User: How can a nanobody grip a surface where greasy side chains lie among acidic ones? The target is an anti-sigma factor antagonist from Streptomyces.

Target: MGAMMRHPTYDIRERTVNDNTVIELSGELDLMASTELVACLDAVCEAVPSRLVLDLRRVTFLDCSGLALLCRIRNRLAGGRGQLLLVLDDTRHRRLLRLTGLSDTFDIVTDVATALTRTSPPGRSDTSADGGI

Starting nanobody: QVQLVESGGGLVRTGGSLRLSCAASGSIFGLFSTKWYRQAPGLQREWIATIVLQTIKQYASSVEGRFTGSRENEETVYLYLNNLEPEDTAVYYCEVLGLRNGKKYWGQGTQVTVSS

Structure prediction before any mutation:
Amino acid sequence: MGAMMRHPTYDIRERTVNDNTVIELSGELDLMASTELVACLDAVCEAVPSRLVLDLRRVTFLDCSGLALLCRIRNRLAGGRGQLLLVLDDTRHRRLLRLTGLSDTFDIVTDVATALTRTSPPGRSDTSADGGI
Amino acid sequence: QVQLVESGGGLVRTGGSLRLSCAASGSIFGLFSTKWYRQAPGLQREWIATIVLQTIKQYASSVEGRFTGSRENEETVYLYLNNLEPEDTAVYYCEVLGLRNGKKYWGQGTQVTVSS
């Protein structure tokens, strides 16, 4: 049996914009991608102390496994007092978040520039930092 | 098959500098997360640095400001050791996470000895 190369249907890239780290995901965020990306994104969450911008504008497919990955990232950052910002402009993916009841779970903006100028969303980082409800 | 080789250790005087490298060979395209540890004789292994992707870096308080990690390319990560002290004497190890396969890999270690 010869060596087998898997062709990834997704990609992950890092960019630095005005001293902020932006992680770009692209392609299909399905079960395979989510399974393979967990270790990477866990390592990112562990190393990022305060804010993570996740750019999803190049994601072409997003299902429940991909949503579970996003929830995992948010929960890990919240446990360490971090903040997750999603850059997402695809109408279908935003609708998926609405239909699954996750629209208010994430801080969502439509472009990276807006994500980087956002200092503190009203009533999210400040109200939940000390266990306030 | 991934093989990791740490190198760059040696004997140096207090206040000196070394550059350690952690190089992977094989099919794990992209060293996305590298952790550096050290183990001095008779002590437990100590985490000292983490480099994730290209720019995300963390350091233990014992080395912060003196040690700097950097990713050279998809197969090589460096750890620059500056202002070395005798307490930095240890075997230094890298641990690499293959981000697409989730496997962890260790090298054999490289000895750093700092003389007074």

Advisor: It has to cover the nonpolar patches while leaving each carboxylate either water or a polar partner. All structures and binding effects here are computed, and none has been tested experimentally. Numbering is sequential along each chain, without an antibody scheme.

Initially, the binder's CDR2 loop hydrogen-bonds to the target's strand residue Glu14 and rests against its helix at Ala43, Val44 and Ala47. In CDR1, Lys35 forms a salt bridge with target Glu46.

User: What do Leu97Phe and Arg100Glu do in the binder's CDR3?

Advisor: This mutant ranks far worse than the start. Leu97 originally rests on target Ala39, while Arg100 grazes target Pro8, Tyr10 and Glu36. A ring might crowd the alanine, and glutamate might repel Glu36, but there is no reliable pose to show either.

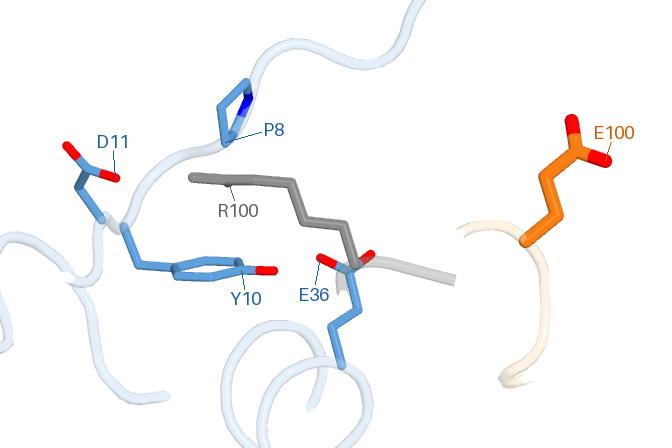
Arg100Glu is overlaid on the earlier pose near target Pro8, Tyr10 and Glu36, with the old side chain gray, the new one orange and target residues blue. Only one of the repeated predictions is pictured each time, with dashes for its possible hydrogen bonds; the text follows the consensus of the predictions, so the two can differ.

User: What about Ile56Phe with Leu99Tyr?

Advisor: It scores below the start. Ile56 in CDR2 fits among target Thr21, Val44, Ala47 and Val48, whereas Leu99 in CDR3 only brushes target Glu36 and Cys40. Phenylalanine may fit that hollow poorly, though the mutant's contacts are uncertain.

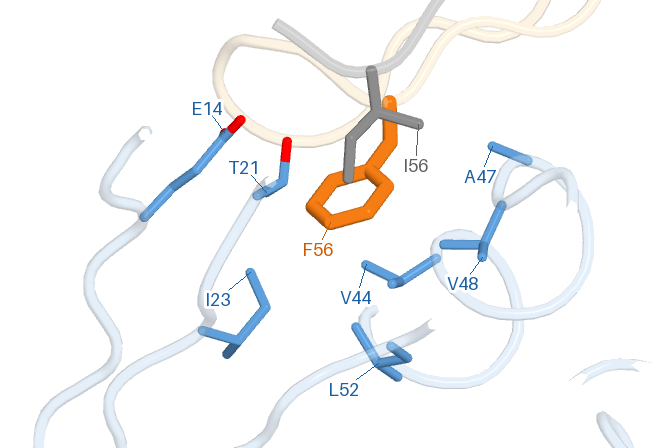
Ile56Phe is shown among target Thr21, Val44, Ala47 and Val48.

User: And Leu53Ile with Leu99Glu?

Advisor: The pair is predicted to bind far more weakly than the start. Leu53 in CDR2 lies against target Glu14, and isoleucine moves its branch toward the backbone. Glu99 could bring like charges together near target Glu36. Without a dependable pose, neither edit can be singled out.

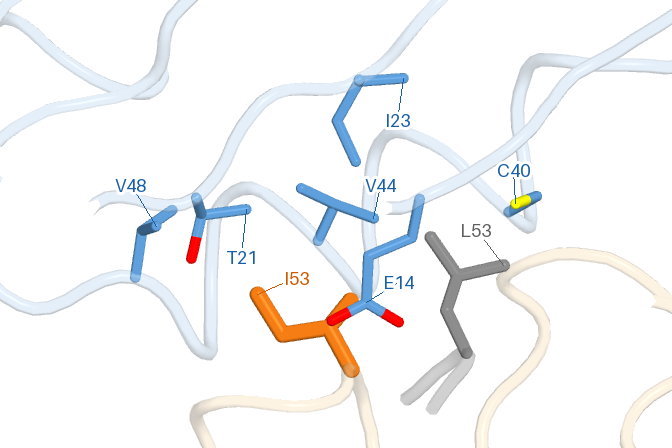
Leu53Ile appears with target Glu14, Ile23, Cys40 and Val44.

User: How do Val52Lys and Gly102Pro fare?

Advisor: They score far below the start. Val52 in CDR2 sits on target Ala43 and Val44, where burying a charge would probably be costly. Gly102 has no steady contact, but proline could constrain CDR3. The mutant cannot be placed with confidence.

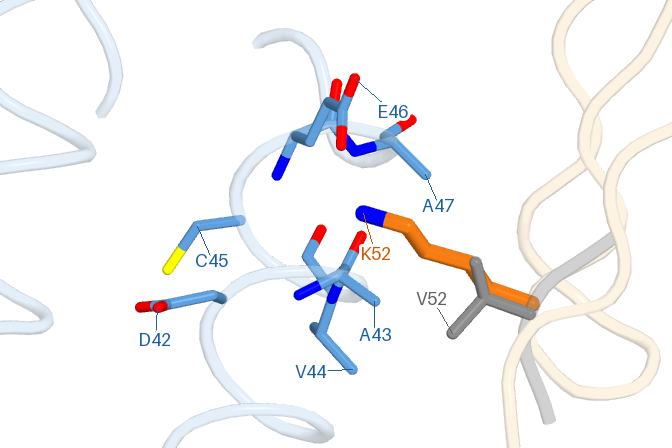
Val52Lys is overlaid on the earlier pose beside target Ala43, Val44 and Glu46.

User: Suppose the edits are Leu53Gly and Ile56Gln.

Advisor: That mutant ranks worse than the start. Glycine removes the side chain lying against target Glu14, and glutamine offers an amide to the largely nonpolar patch around target Val44. Lost hydrophobic contact is plausible, although the new arrangement is unresolved.

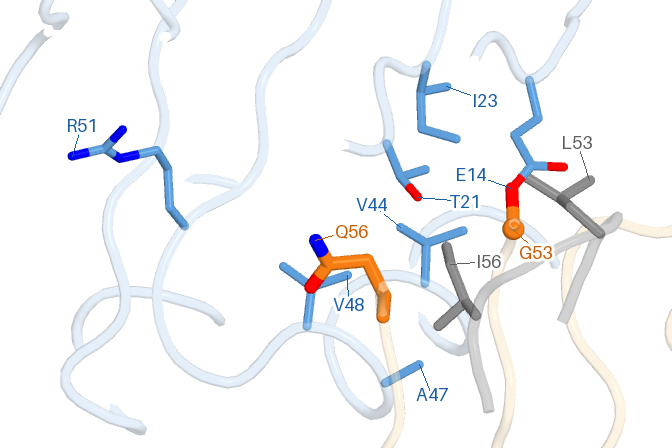
Leu53Gly and Ile56Gln are shown with target Glu14, Thr21, Val44 and Val48.

User: What happens with Leu99Asp and Gly102Arg?

Advisor: Binding is predicted to be weaker than at the start. Neither original residue contributes much contact, and no trustworthy pose emerges. An aspartate near target Glu36 may be unfavorable, but the contacts do not settle it.

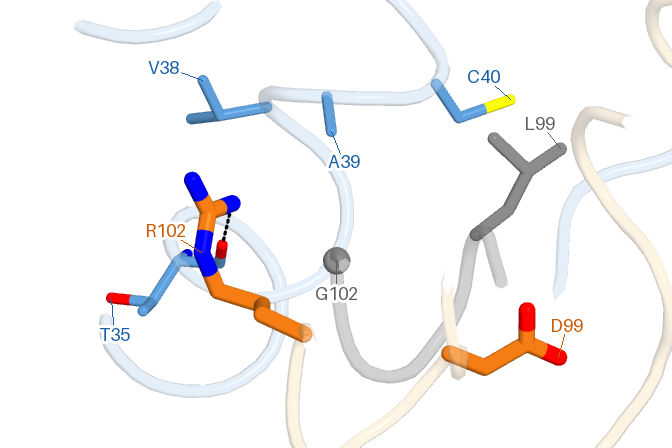
Leu99Asp and Gly102Arg appear with target Thr35, Ala39 and Cys40.

User: And Val52Met with Thr55Asn, both in CDR2?

Advisor: This scores below the start. Thr55 nestles against target Glu14, with backbone and side-chain hydrogen bonds that asparagine might not reproduce. Methionine may be too long for valine's seat on the target helix. Where either replacement sits remains unclear.

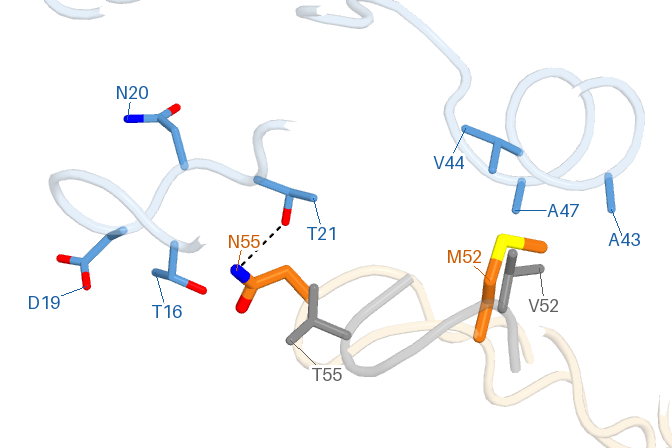
Val52Met and Thr55Asn are shown with target Thr16, Thr21, Ala43 and Val44.

User: What about Gln58Lys with Leu99Phe?

Advisor: It ranks better than the start and becomes the best design so far, so both edits carry forward. Where Leu99 only skimmed the surface, Phe99 lies against target Tyr10 and Leu37. Lys58 in CDR2 exchanges glutamine's packing on target Ala47 for light contact with Glu46 and Ala47.

Elsewhere, binder Leu53, Ile56 and Arg100 gain packing against target Cys40, Glu14 and Glu36, respectively. Both greater nonpolar burial and a positive charge near Glu46 could help, but their effects are not separated.

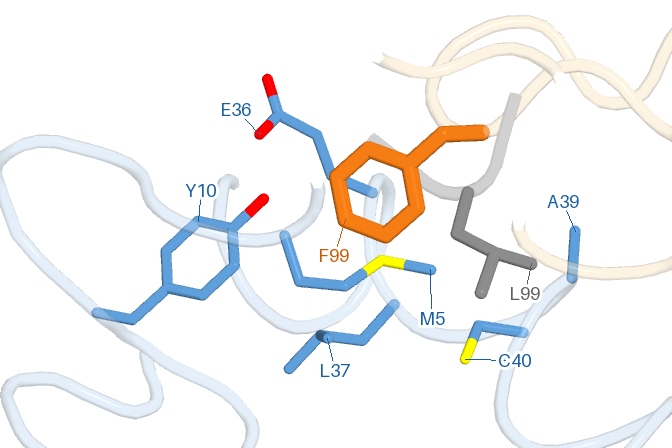
Leu99Phe appears among target Tyr10, Glu36, Leu37 and Cys40.

User: On that design, what do Leu31Ile and Ile56Val do?

Advisor: The mutant ranks far worse than the best design so far. Leu31 in CDR1 has no steady contact, while Ile56 touches target Glu14, Thr21, Val44 and Ala47 and makes a backbone hydrogen bond to Glu14. Valine may underfill this space, though no reliable pose confirms it.

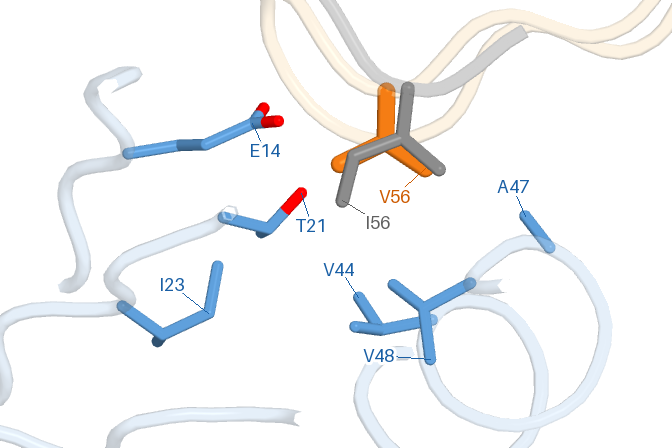
Ile56Val is shown with target Glu14, Thr21, Val44 and Ala47.

User: How about Gln54Tyr with Arg100Ser?

Advisor: It scores below the best design so far. Tyr54 in CDR2 keeps the backbone hydrogen bond to target Glu14 and reaches target Gly2 and Met4. Ser100, however, gives up arginine's packing and salt bridge with target Glu36, merely grazing it and Thr35. That loss may outweigh the added contacts.

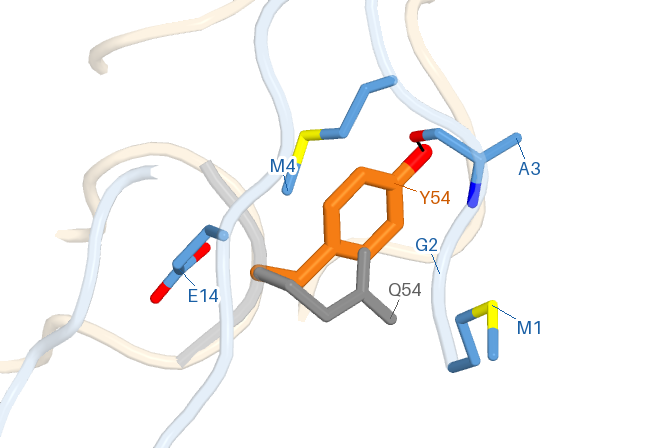
Gln54Tyr appears beside target Gly2, Met4 and Glu14.

User: And Ile28Leu with Phe99Asp?

Advisor: This mutant is predicted to bind more weakly than the best design so far. Position 28 in CDR1 has no steady contact either way. Asp99 loses the ring's contacts with target Tyr10 and Leu37, only brushing Thr35 and Glu36, and the pose shifts. Lost burial and charge repulsion are plausible causes, consistent with the earlier acidic replacements here.

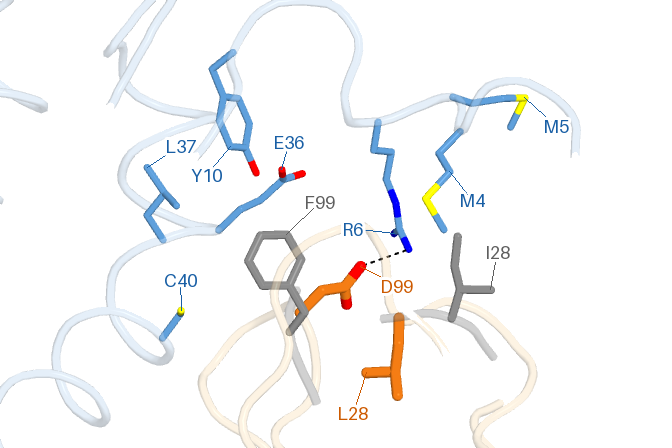
Phe99Asp and Ile28Leu are shown with target Tyr10, Glu36 and Leu37.

User: What comes of Ser33Ile with Leu53Ile?

Advisor: They rank worse than the best design so far. Ser33 in CDR1 scarcely reaches target Ala43, whereas Ile33 covers Ala39, Cys40 and Ala43. Ile53 keeps leucine's partners and adds target Ile12. But the binder shifts, losing Lys35's salt bridge to target Glu46, Phe32's packing on target Cys40 and Thr55's on target Glu14. The local gains seem to cost more elsewhere.

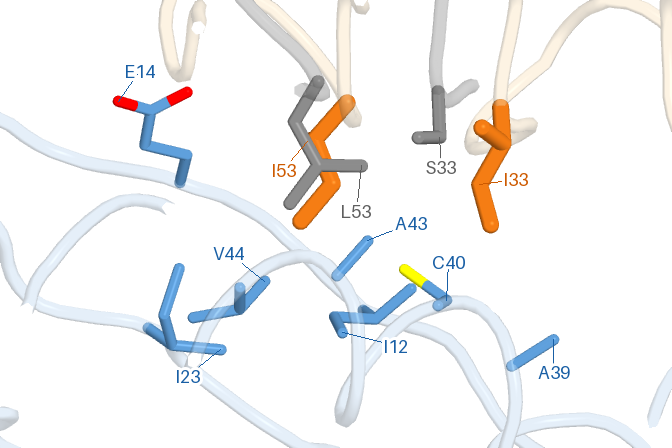
Ser33Ile and Leu53Ile appear with target Ile12, Glu14, Cys40 and Ala43.

User: What about Leu97Pro and Gly98Pro?

Advisor: The mutant scores below the best design so far. Pro97 still meets target Ala39, and position 98 still lacks a steady partner. The pose moves, and Arg100 loses its packing on target Glu36, perhaps because adjacent prolines restrict CDR3's shape.

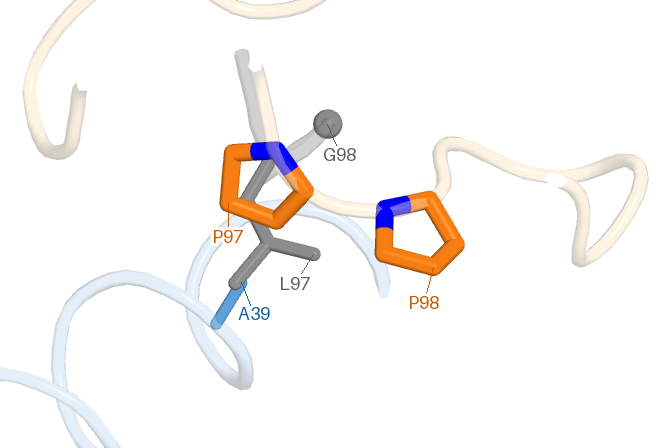
Leu97Pro and Gly98Pro are shown near target Ala39, with the old binder overlaid on the new pose.

User: And Leu31Ile with Gln54Ser?

Advisor: This is predicted to bind far more tightly than the best design so far, and takes its place with both edits kept. Ser54 retains the backbone hydrogen bond to target Glu14 and adds a side-chain one, suggesting that a short hydroxyl suits this carboxylate. Position 31 still makes no steady contact, though an indirect contribution is possible.

Binder Phe32 gains target Ile12 and Val44, and Thr55 gains a hydrogen bond to target Thr21. Meanwhile, Leu53 leaves target Cys40, and Ile56 stops packing against target Glu14 and Val44.

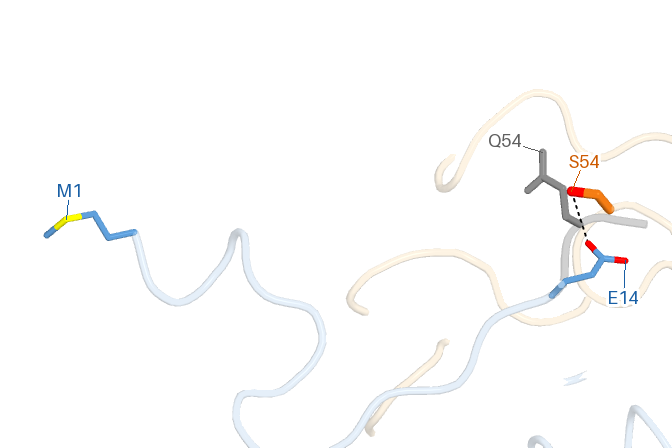
Gln54Ser appears with target Met1 and Glu14.

User: From there, what do Gly98Ile and Lys104Phe do?

Advisor: They rank about level with the best design so far. In CDR3, Ile98 loses glycine's faint touch on target Cys40, while Phe104 reaches target Ala39 where lysine had no steady partner. Phe99 gains target Tyr10, but Ser54 loses its side-chain bond to target Glu14. These changes may cancel, and neither edit is kept.

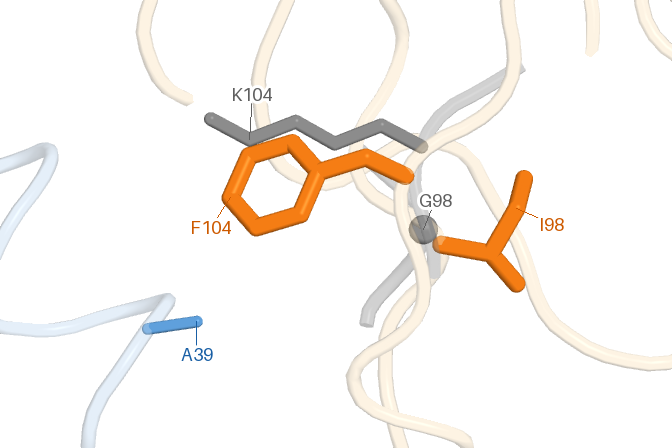
Lys104Phe and Gly98Ile are shown with target Ala39.

User: How about Phe32Tyr with Arg100Lys?

Advisor: It scores far below the best design so far. Phe32 contacts target Ile12, Cys40 and Val44. Tyrosine keeps only Cys40 and hydrogen-bonds to target His7, so its hydroxyl may draw the ring off the nonpolar patch. Lys100 meets target Glu36 instead of arginine's partner, Arg6.

Although binder Ile56 regains contacts, Thr55 and Lys58 lose hydrogen bonds to target Thr21 and the Glu46 backbone, and Leu97 leaves target Cys40. Either edit could be responsible.

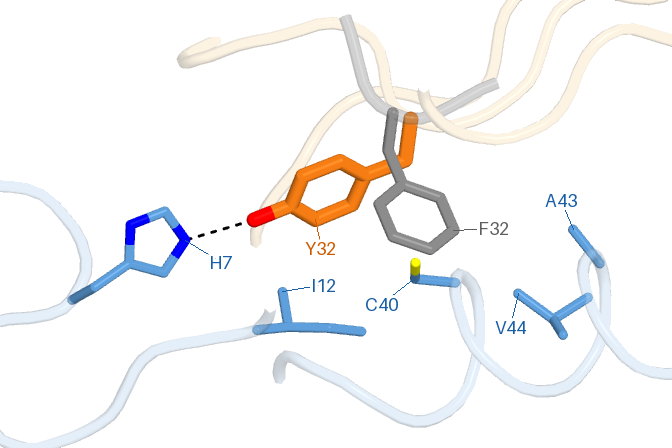
Phe32Tyr appears among target His7, Ile12, Cys40 and Val44.

User: Which design is best overall?

Advisor: The one carrying Leu31Ile, Gln54Ser, Gln58Lys and Leu99Phe. It ranks far better than the start, and its interface is confidently predicted.

Its sequence: QVQLVESGGGLVRTGGSLRLSCAASGSIFGIFSTKWYRQAPGLQREWIATIVLSTIKKYASSVEGRFTGSRENEETVYLYLNNLEPEDTAVYYCEVLGFRNGKKYWGQGTQVTVSS

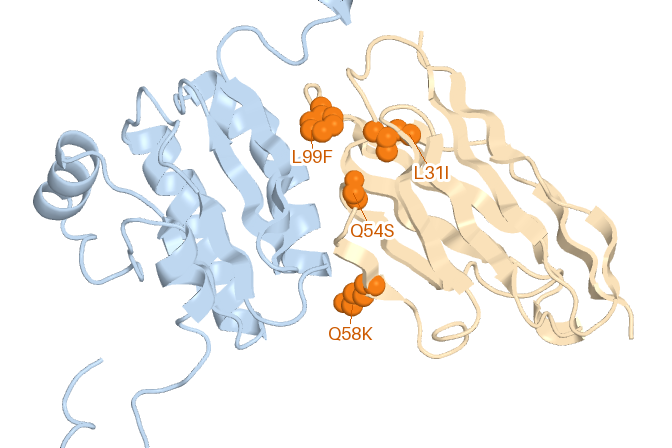
The whole complex shows the target in pale blue and the binder in pale orange, with side chains that differ from the start as orange spheres.

User: So what does this target want from a binder?

Advisor: The predictions favor small hydroxyl side chains at binder positions 54 and 55, bonding to target Glu14 and, from Thr55, to Thr21. Around them they favor closely fitted nonpolar residues: Phe32 on target Ile12, Cys40 and Val44; Val52 on Ala43 and Val44; Leu53 along Glu14; and Ile56 on Thr21, Ala47 and Val48.

In CDR3, the favored design places Leu97 on target Ala39 and Cys40, Phe99 on target Arg6 and Ile12, and Arg100 against Arg6. Among its polar partners, Lys35 pairs with target Glu46, Lys58 bonds to that residue's backbone, and framework Glu74 pairs with target Arg6.

Because the edits come in pairs, individual rules remain inferences. Still, the predictions lean against acids at binder positions 99 and 100, long side chains at 52, replacing Ile56, a hydroxyl on Phe32, prolines in CDR3, and added bulk that gains local contact while displacing the rest of the interface.